Student: Which surface of the bacterial bacteriocin-protection protein does this antibody Fv cover?

Target: MQIGETLFVTTREEFRKWLEKNHQTKKEIWLIQYKKATKKPSVKFHDAVEEAMCFGWTESIGFKGLDAERYVTRYTPRKAKSKWSEKNKERARKLIAEGKMTPAGRASLPNGVK

Starting design: VH: QVQLQESGPGLVKPSETLSLTCTVSGFSVSKYGGHWVRQAPGKGLEWLGVIFMGGVTVYNTPFTSRLTISVDTSKNQFSLKLSSVTAADTAVYYCARAFYQALDHWGQGTLVTVSS VL: EIVLTQSPDFQSVTPKEKVTITCRASQSVSENLHWYQQKPDQSPKLLIKHASILESGIPSRFSGSGSGTDFTLTINSLEAEDAATYYCQQSPLLRTTFGQGTKLEIK

Co-folded model of the target and the binder:
């Protein structure tokens, strides 16, 4: 398996800035993350999922281990007919309530989430 | 002890494929990243690519269409193929192991000359 | 792509001097920056890993510092055997890069 374009950022705010700039024009990004055991600065897995959701993106390959320290998560635009878990619906409602959901994220929401 | 050794032809004709093998001992190639780095005569180090756990590869952008890195875990080897070579691909080729991302062990290097 | 720019490209130095080499990254690499020494006709050798951790077997006159975008390799009391080319390398991006190198020559 060959990895495409990569991103290394250590905060969810930095990942959000990448999404703001790129979510309409890019087809994927591979986020480089450190394993918890390393204690190195890294975007937490669930925080990255939330930021991607705000822009209508989703993880398509999660927790792909590379070596002793790192894994990657592939993010792509969410497909129009994708199924939503109840956990993800609650996550979306939380992000709406926090004012973090963008128009692109709202457009990707399933019926009954508002 | 960790050791790496490059092997393969030292002369390759233009337009053909450069093929090298790195034989490793003292660690499992399936568990650590295996890197290829080259150095043209009188020039600096140029990273070519890496193979990680599970056969995951990453290539330096200029090489994505010409480069293949593979692993043979049964022989504890990883390999380099660079297609469509030109004189610009003449260099010393190194294989190296990554340990916590640092390249802590290097092979001795092998000169590959691309010439008619 | 992360570009690493070293300074200086070349420096002629006297034994026992303190020598400082810098590496600047085009974007933050946190502490994921490593230093290598390469003597003529030899393979590169790891000196400093993760900005400041001295590799086993490397003399204590070598040290490294920095984080983010600005990094420094320091050689306290240079010895004649330290004549070599020095490279920095970033690792947090999977497409790792090397700096262009800094050649030290003993005068």
């Amino acid at each position: 398996m060959q990895i495409g374009e990569t991103l290394f950022v250590t905060t969810r705010e930095e990942f959000r800035k990448w999404l703001e700039k790129n979510h309409q024009t890019k087809k994927e990004i591979w986020l480089i993350q450190y394993k918890k055991a390393t204690k190195k600065p890294s975007v937490k897995f669930h925080d990255a999922v939330e930021e991607a959701m705000c822009f209508g993106w989703t993880e398509s390959i999660g927790f792909k281990g590379l070596d002793a320290e790192r894994y990657v998560t592939r993010y792509t635009p969410r497909k129009a007919k994708s199924k939503w878990s109840e956990k993800n619906k609650e996550r979306a409602r939380k992000l709406i309530a926090e004012g973090k959901m963008t128009p692109a994220g709202r457009a990707s929401l399933p019926n009954g989430v508002k | 002890q960790v050791q790496l050794q490059e092997s393969g032809p030292g002369l390759v004709k233009p337009s053909e494929t450069l093929s090298l093998t790195c034989t490793v001992s003292g660690f499992s190639v399936s568990k650590y990243g295996g890197h290829w780095v080259r150095q043209a005569p009188g020039k600096g180090l140029e990273w070519l690519g890496v193979i990680f756990m599970g056969g995951v590869t990453v290539y330096n952008t200029p090489f994505t269409s010409r480069l293949t890195i593979s692993v043979d875990t049964s022989k504890n080897q990883f390999s380099l193929k660079l297609s469509s070579v030109t004189a610009a691909d003449t260099a010393v080729y190194y294989c190296a192991r990554a340990f916590y991302q640092a390249l802590d062990h290097w092979g001795q290097g092998t000169l590959v000359t691309v010439s008619s | 792509e992360i570009v690493l720019t070293q300074s200086p490209d070349f420096q002629s130095v006297t034994p026992k001097e303190k020598v400082t080499i810098t590496c600047r990254a085009s974007q933050s690499v946190s502490e994921n920056l490593h230093w290598y020494q390469q003597k003529p006709d030899q393979s590169p050798k790891l000196l400093i890993k993760h900005a400041s951790i001295l590799e086993s077997g490397i003399p204590s006159r070598f040290s490294g510092s920095g984080s983010g975008t600005d990094f420094t390799l320091t050689i306290n009391s240079l010895e004649a055997e330290d004549a070599a080319t020095y490279y920095c390398q970033q690792s947090p991006l999977l497409r790792t890069t090397f700096g262009q190198g800094t050649k030290l020559e003993i005068k």

Tutor: The target's N-terminal segment and neighbouring strands and loops, including hydrophobic I3, F8, I32 and L66 and charged E69 and R70. Binder residues are marked heavy or light, numbered sequentially along each chain. All structures and binding effects are computed, with no experimental test behind them.

Student: Heavy T57 makes backbone hydrogen bonds with target M1 and I3. How does T57S affect the favourability of binding?

Tutor: It is predicted to be about the same. Serine keeps those bonds and adds one to M1, so threonine's methyl seems dispensable. The starting design stays.

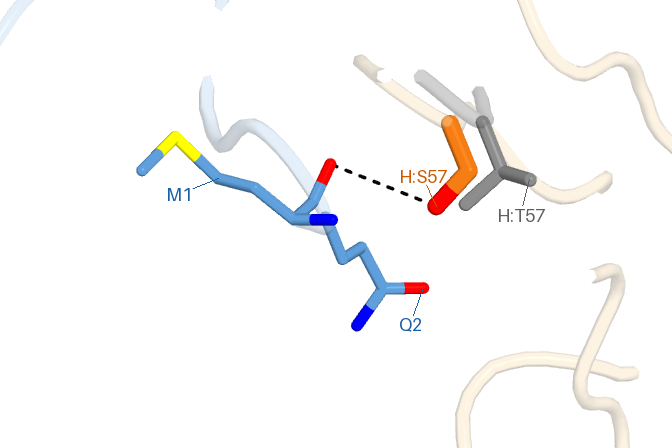
Heavy T57S near target M1 and Q2, with the old side chain gray, the new orange and target residues blue. Only one of the repeated predictions is pictured each time, with dashes for its possible hydrogen bonds; the discussion ignores those that don't recur across predictions.

Student: Heavy Y100 rests against target A68 and E69. Is Y100R bad news?

Tutor: No, good news: predicted binding rises, making this the best design so far. Arginine forms a salt bridge with E69, which probably prefers a polar partner to an aromatic ring.

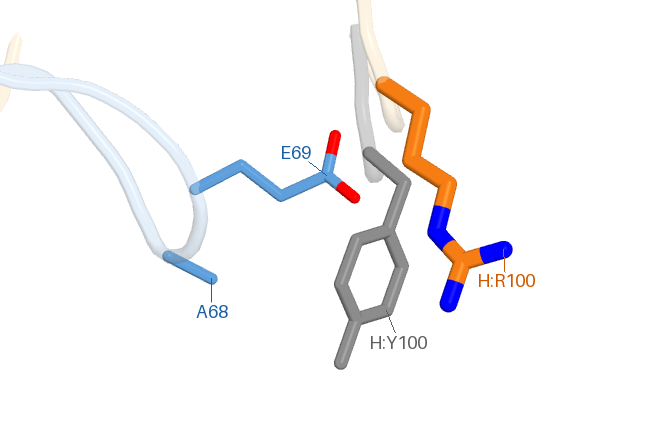
Heavy Y100R beside target A68 and E69.

Student: Heavy F52 touches target L66, heavy R100 pairs with E69, and light L93 contacts T6, L7 and F8. Would heavy F52L and R100H with light L93I improve things?

Tutor: No, a predicted setback. The heavy residues keep their partners, though a hydrogen bond replaces the salt bridge. Light I93 trades its contacts for target I32. No single mutation can be blamed, and none is kept.

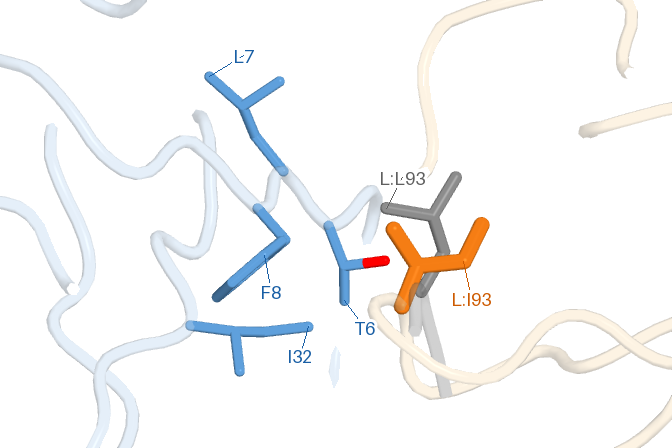
Light L93I among target T6, L7, F8 and I32.

Student: Light P92 grazes target F8 and I32. What does P92K do to affinity?

Tutor: Modelled affinity hardly moves, so proline stays. Lysine finds no stable partner, and hydrogen bonds gained by the heavy chain may offset those lost by the light.

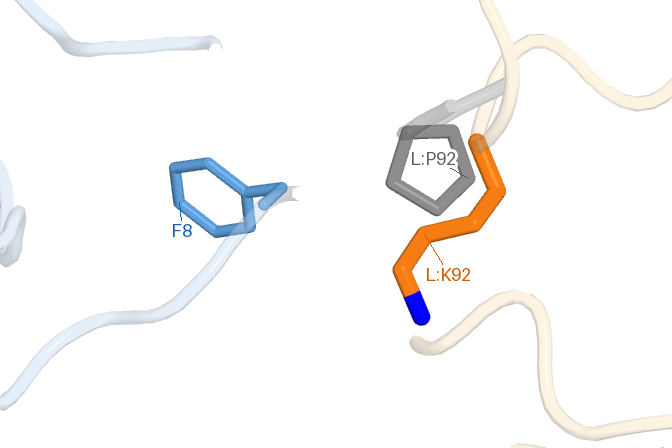
Light P92K near target F8.

Student: Heavy G55 bonds to target M1's backbone, and light L94 nestles against T6, I32 and L66. Do heavy G55K and light L94I hurt?

Tutor: Yes, predicted binding suffers, and both are dropped. Lysine keeps the M1 bond, but isoleucine loses T6, and heavy M53 loses its backbone bond to L66. Either mutation could be disturbing the fit.

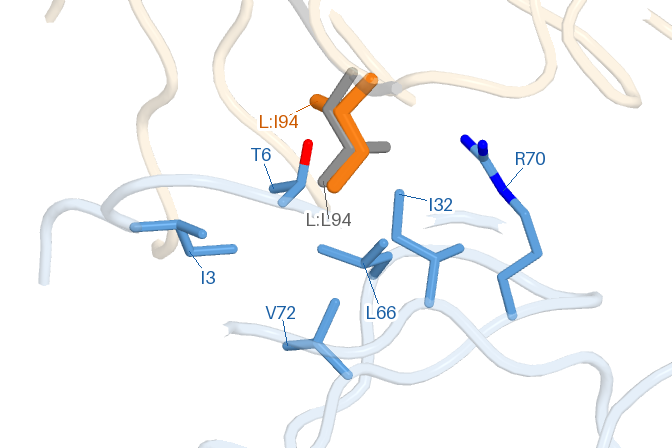
Light L94I among target T6, I32 and L66.

Student: Would replacing that same leucine through light L94Y be an improvement?

Tutor: No, a large predicted setback, so leucine stays. Tyrosine retains only target T6, while light L93 and R95 lose hydrogen bonds. The ring is probably too bulky to fit against I32 and L66.

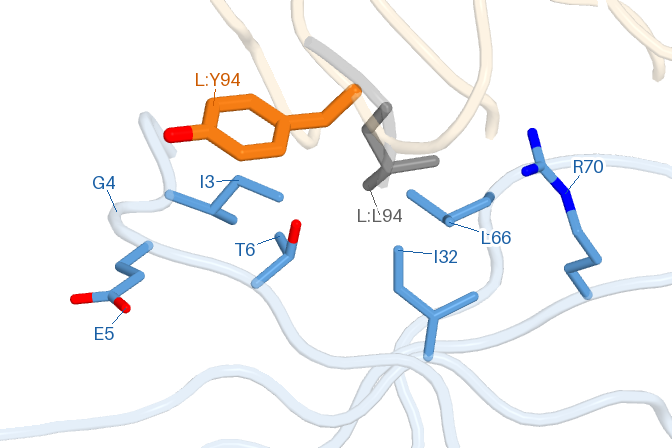
Light L94Y among target I3, G4, T6, I32 and L66.

Student: Heavy K31 brushes target D67, heavy M53 lies along G65 to D67, and heavy Q101 hydrogen-bonds to Y34 and touches R70. How does binding respond to K31N, M53Q and Q101W together?

Tutor: Its computed favourability goes down, and none is kept. Asparagine remains peripheral, glutamine holds only L66, and tryptophan touches R70 without the Y34 bond. Either loss might matter.

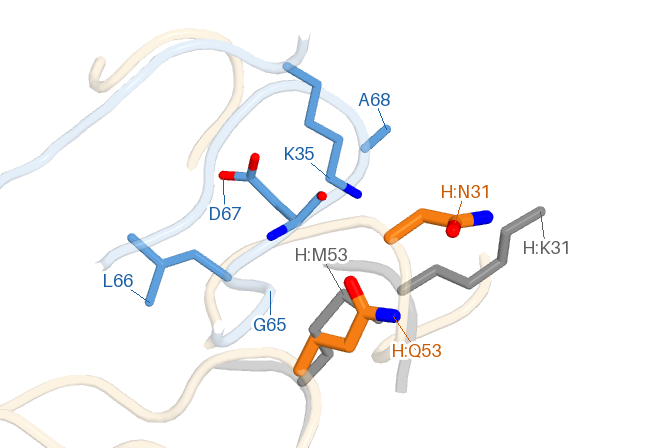
Heavy M53Q and K31N near target G65, L66, D67 and A68.

Student: Heavy R100 has that salt bridge to target E69. Is R100S bad news?

Tutor: No, the prediction is neutral, and arginine stays. Serine hydrogen-bonds to target K40 and E69, suggesting that a positive charge is optional here.

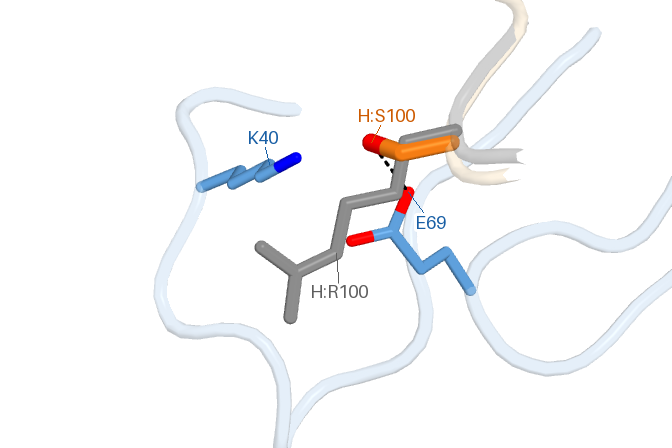
Heavy R100S beside target K40 and E69.

Student: Light S30 has no lasting contact with the target. Would S30Y improve on the best design so far?

Tutor: Yes, a predicted improvement, and it carries forward. Tyrosine reaches target F8, V9 and T10 and hydrogen-bonds to E14, probably helping by covering surface that serine is too short to reach.

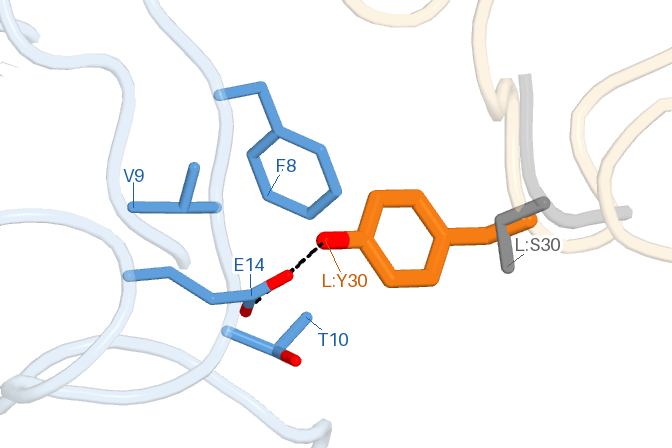
Light S30Y beside target F8, V9, T10 and E14.

Student: Heavy V58 touches target I3, heavy Q101 meets Y34 and R70, and light L93 lies along T6 to F8. How do heavy V58Y and Q101T with light L93I affect affinity?

Tutor: Predicted affinity falls sharply, so all are discarded. Tyrosine adds T6, but threonine and isoleucine scarcely reach the target, and light R95 loses its hydrogen bonds. Those losses plausibly outweigh the gain.

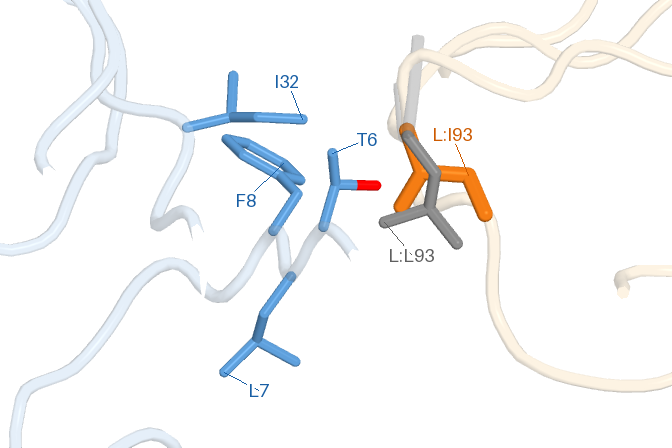
Light L93I near target T6, L7, F8 and I32.

Student: Heavy R100 still pairs with target E69, while light N32 skims F8 and Y34. Are heavy R100K and light N32F bad for binding?

Tutor: No, modelled binding rises, and both are kept. Lysine touches E69 without a salt bridge, and phenylalanine settles against F8 and Y34. Aromatic packing is the likely gain, though this round doesn't isolate it.

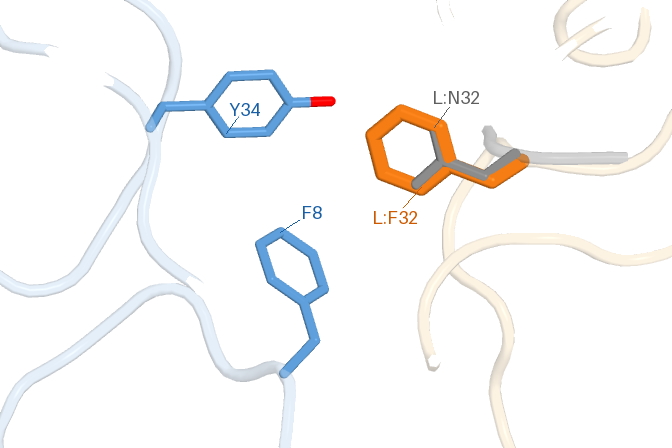
Light N32F beside target F8 and Y34.

Student: Heavy M53 lies along target G65 to D67, heavy G54 grazes K64, and light I53 has no regular partner. Would heavy M53I and G54S with light I53T be a step up?

Tutor: Yes, the prediction improves, giving a new best design so far. Isoleucine preserves methionine's contacts, and threonine stays unengaged. Serine meets K64 and hydrogen-bonds to G65's backbone, perhaps securing the loop against the strand, but the credit can't be divided.

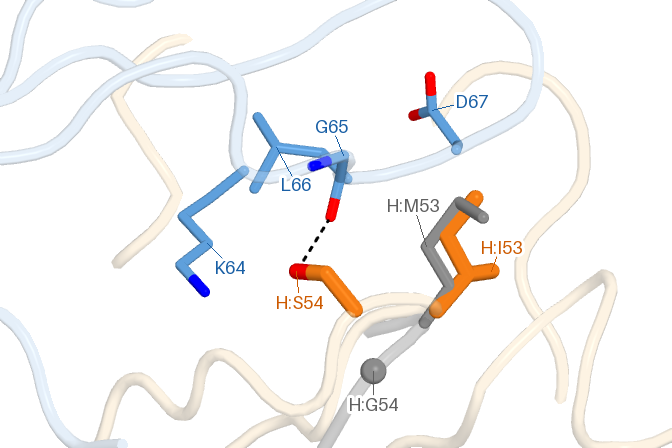
Heavy M53I and G54S along target K64, G65, L66 and D67.

Student: Heavy F52 leans on target L66, and light R95 now only brushes I3 and G4. What happens to binding with heavy F52G and light R95K?

Tutor: It is predicted to weaken, so neither stays. Glycine hardly reaches L66, lysine finds no partner, and neighbours lose contacts with target K64 and T6, suggesting a looser fit.

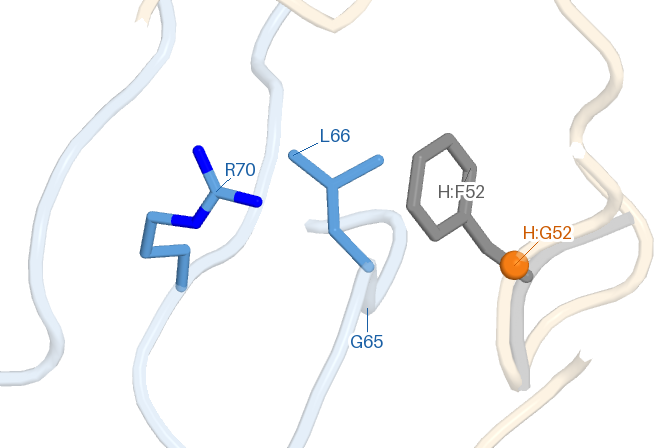
Heavy F52G near target G65, L66 and R70.

Student: Is heavy F52G alone, removing that ring from target L66, bad news?

Tutor: Yes, computed binding suffers, so phenylalanine stays. Glycine only skims G65 and L66, and heavy G55 and T57 lose hydrogen bonds to the target's N-terminus. The ring probably both covers L66 and braces its own loop.

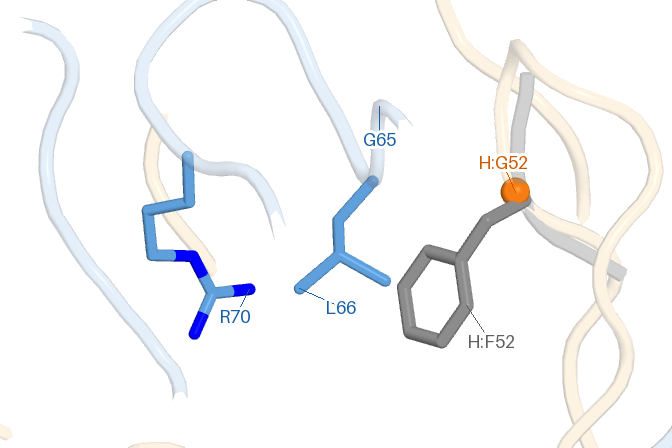
Heavy F52G with target G65, L66 and R70.

Student: Heavy I53 lines target G65 to D67, heavy V56 touches I3 and K64, and heavy Q101 meets Y34 and R70. Would switching to I53Q, V56Y and Q101W help?

Tutor: No, a large predicted setback, and none is kept. Tyrosine adds target M1 and W30, and tryptophan adds F8 but forfeits the Y34 hydrogen bond. Glutamine nearly disengages, and heavy S54 and G55 lose backbone bonds. Extra bulk apparently cannot replace that pairing.

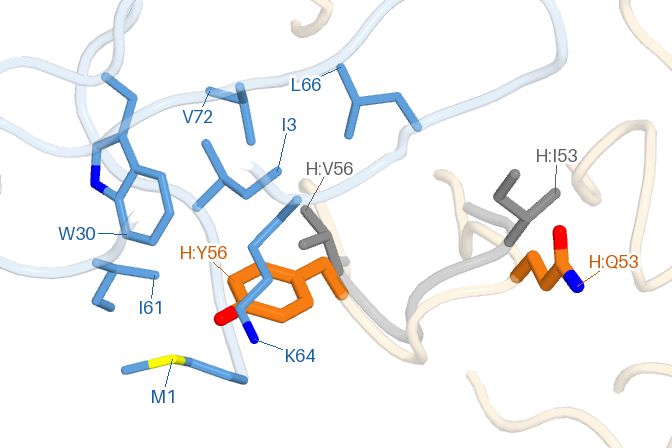
Heavy V56Y and I53Q among target M1, I3, W30, K64 and L66.

Student: How does heavy V56L, at that valine against target I3 and K64, affect favourability?

Tutor: It is essentially unaffected in the prediction, so valine stays. Leucine adds M1 and W30, but heavy G55 and T57 lose hydrogen bonds, possibly cancelling the benefit.

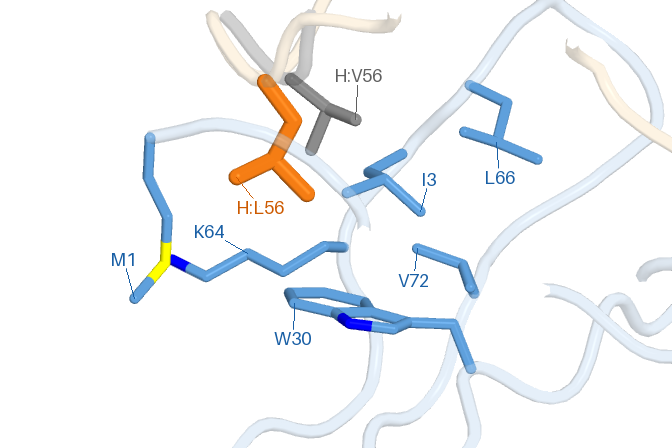
Heavy V56L among target M1, I3, W30 and K64.

Student: Which design is best overall?

Tutor: The one carrying heavy M53I, G54S and Y100K with light S30Y, N32F and I53T. It is predicted to bind far better than the start.

Final design: VH: QVQLQESGPGLVKPSETLSLTCTVSGFSVSKYGGHWVRQAPGKGLEWLGVIFISGVTVYNTPFTSRLTISVDTSKNQFSLKLSSVTAADTAVYYCARAFKQALDHWGQGTLVTVSS VL: EIVLTQSPDFQSVTPKEKVTITCRASQSVYEFLHWYQQKPDQSPKLLIKHASTLESGIPSRFSGSGSGTDFTLTINSLEAEDAATYYCQQSPLLRTTFGQGTKLEIK

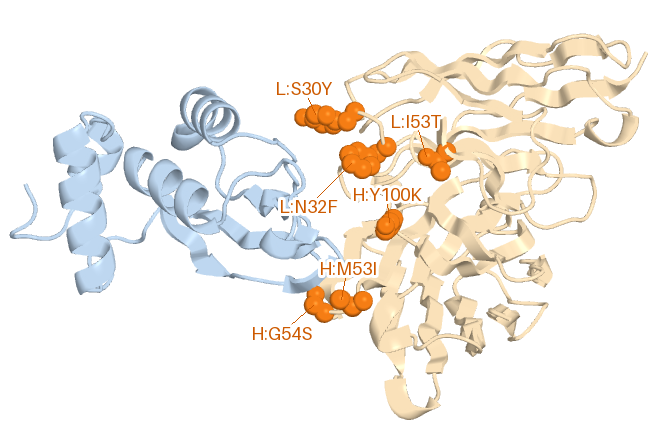
The final complex, with the target pale blue, the binder pale orange and side chains that differ from the start as orange spheres.

Student: So what does this target want from a binder?

Tutor: The predictions favour backbone pairing from heavy positions 53 to 57 to target M1, I3, G65 and L66, supported by the ring of heavy F52. They favour aromatics at light 30 and probably 32 around target F8, and leucines at light 93 and 94 against T6 to F8, I32 and L66. Heavy 100 suits a polar side chain near E69, charged or not. Glutamine at heavy 101 seems worth keeping for Y34, though it only ever changes alongside other residues.

They disfavour tyrosine at light 94, glycine at heavy 52, and combinations that add bulk at the expense of backbone hydrogen bonds.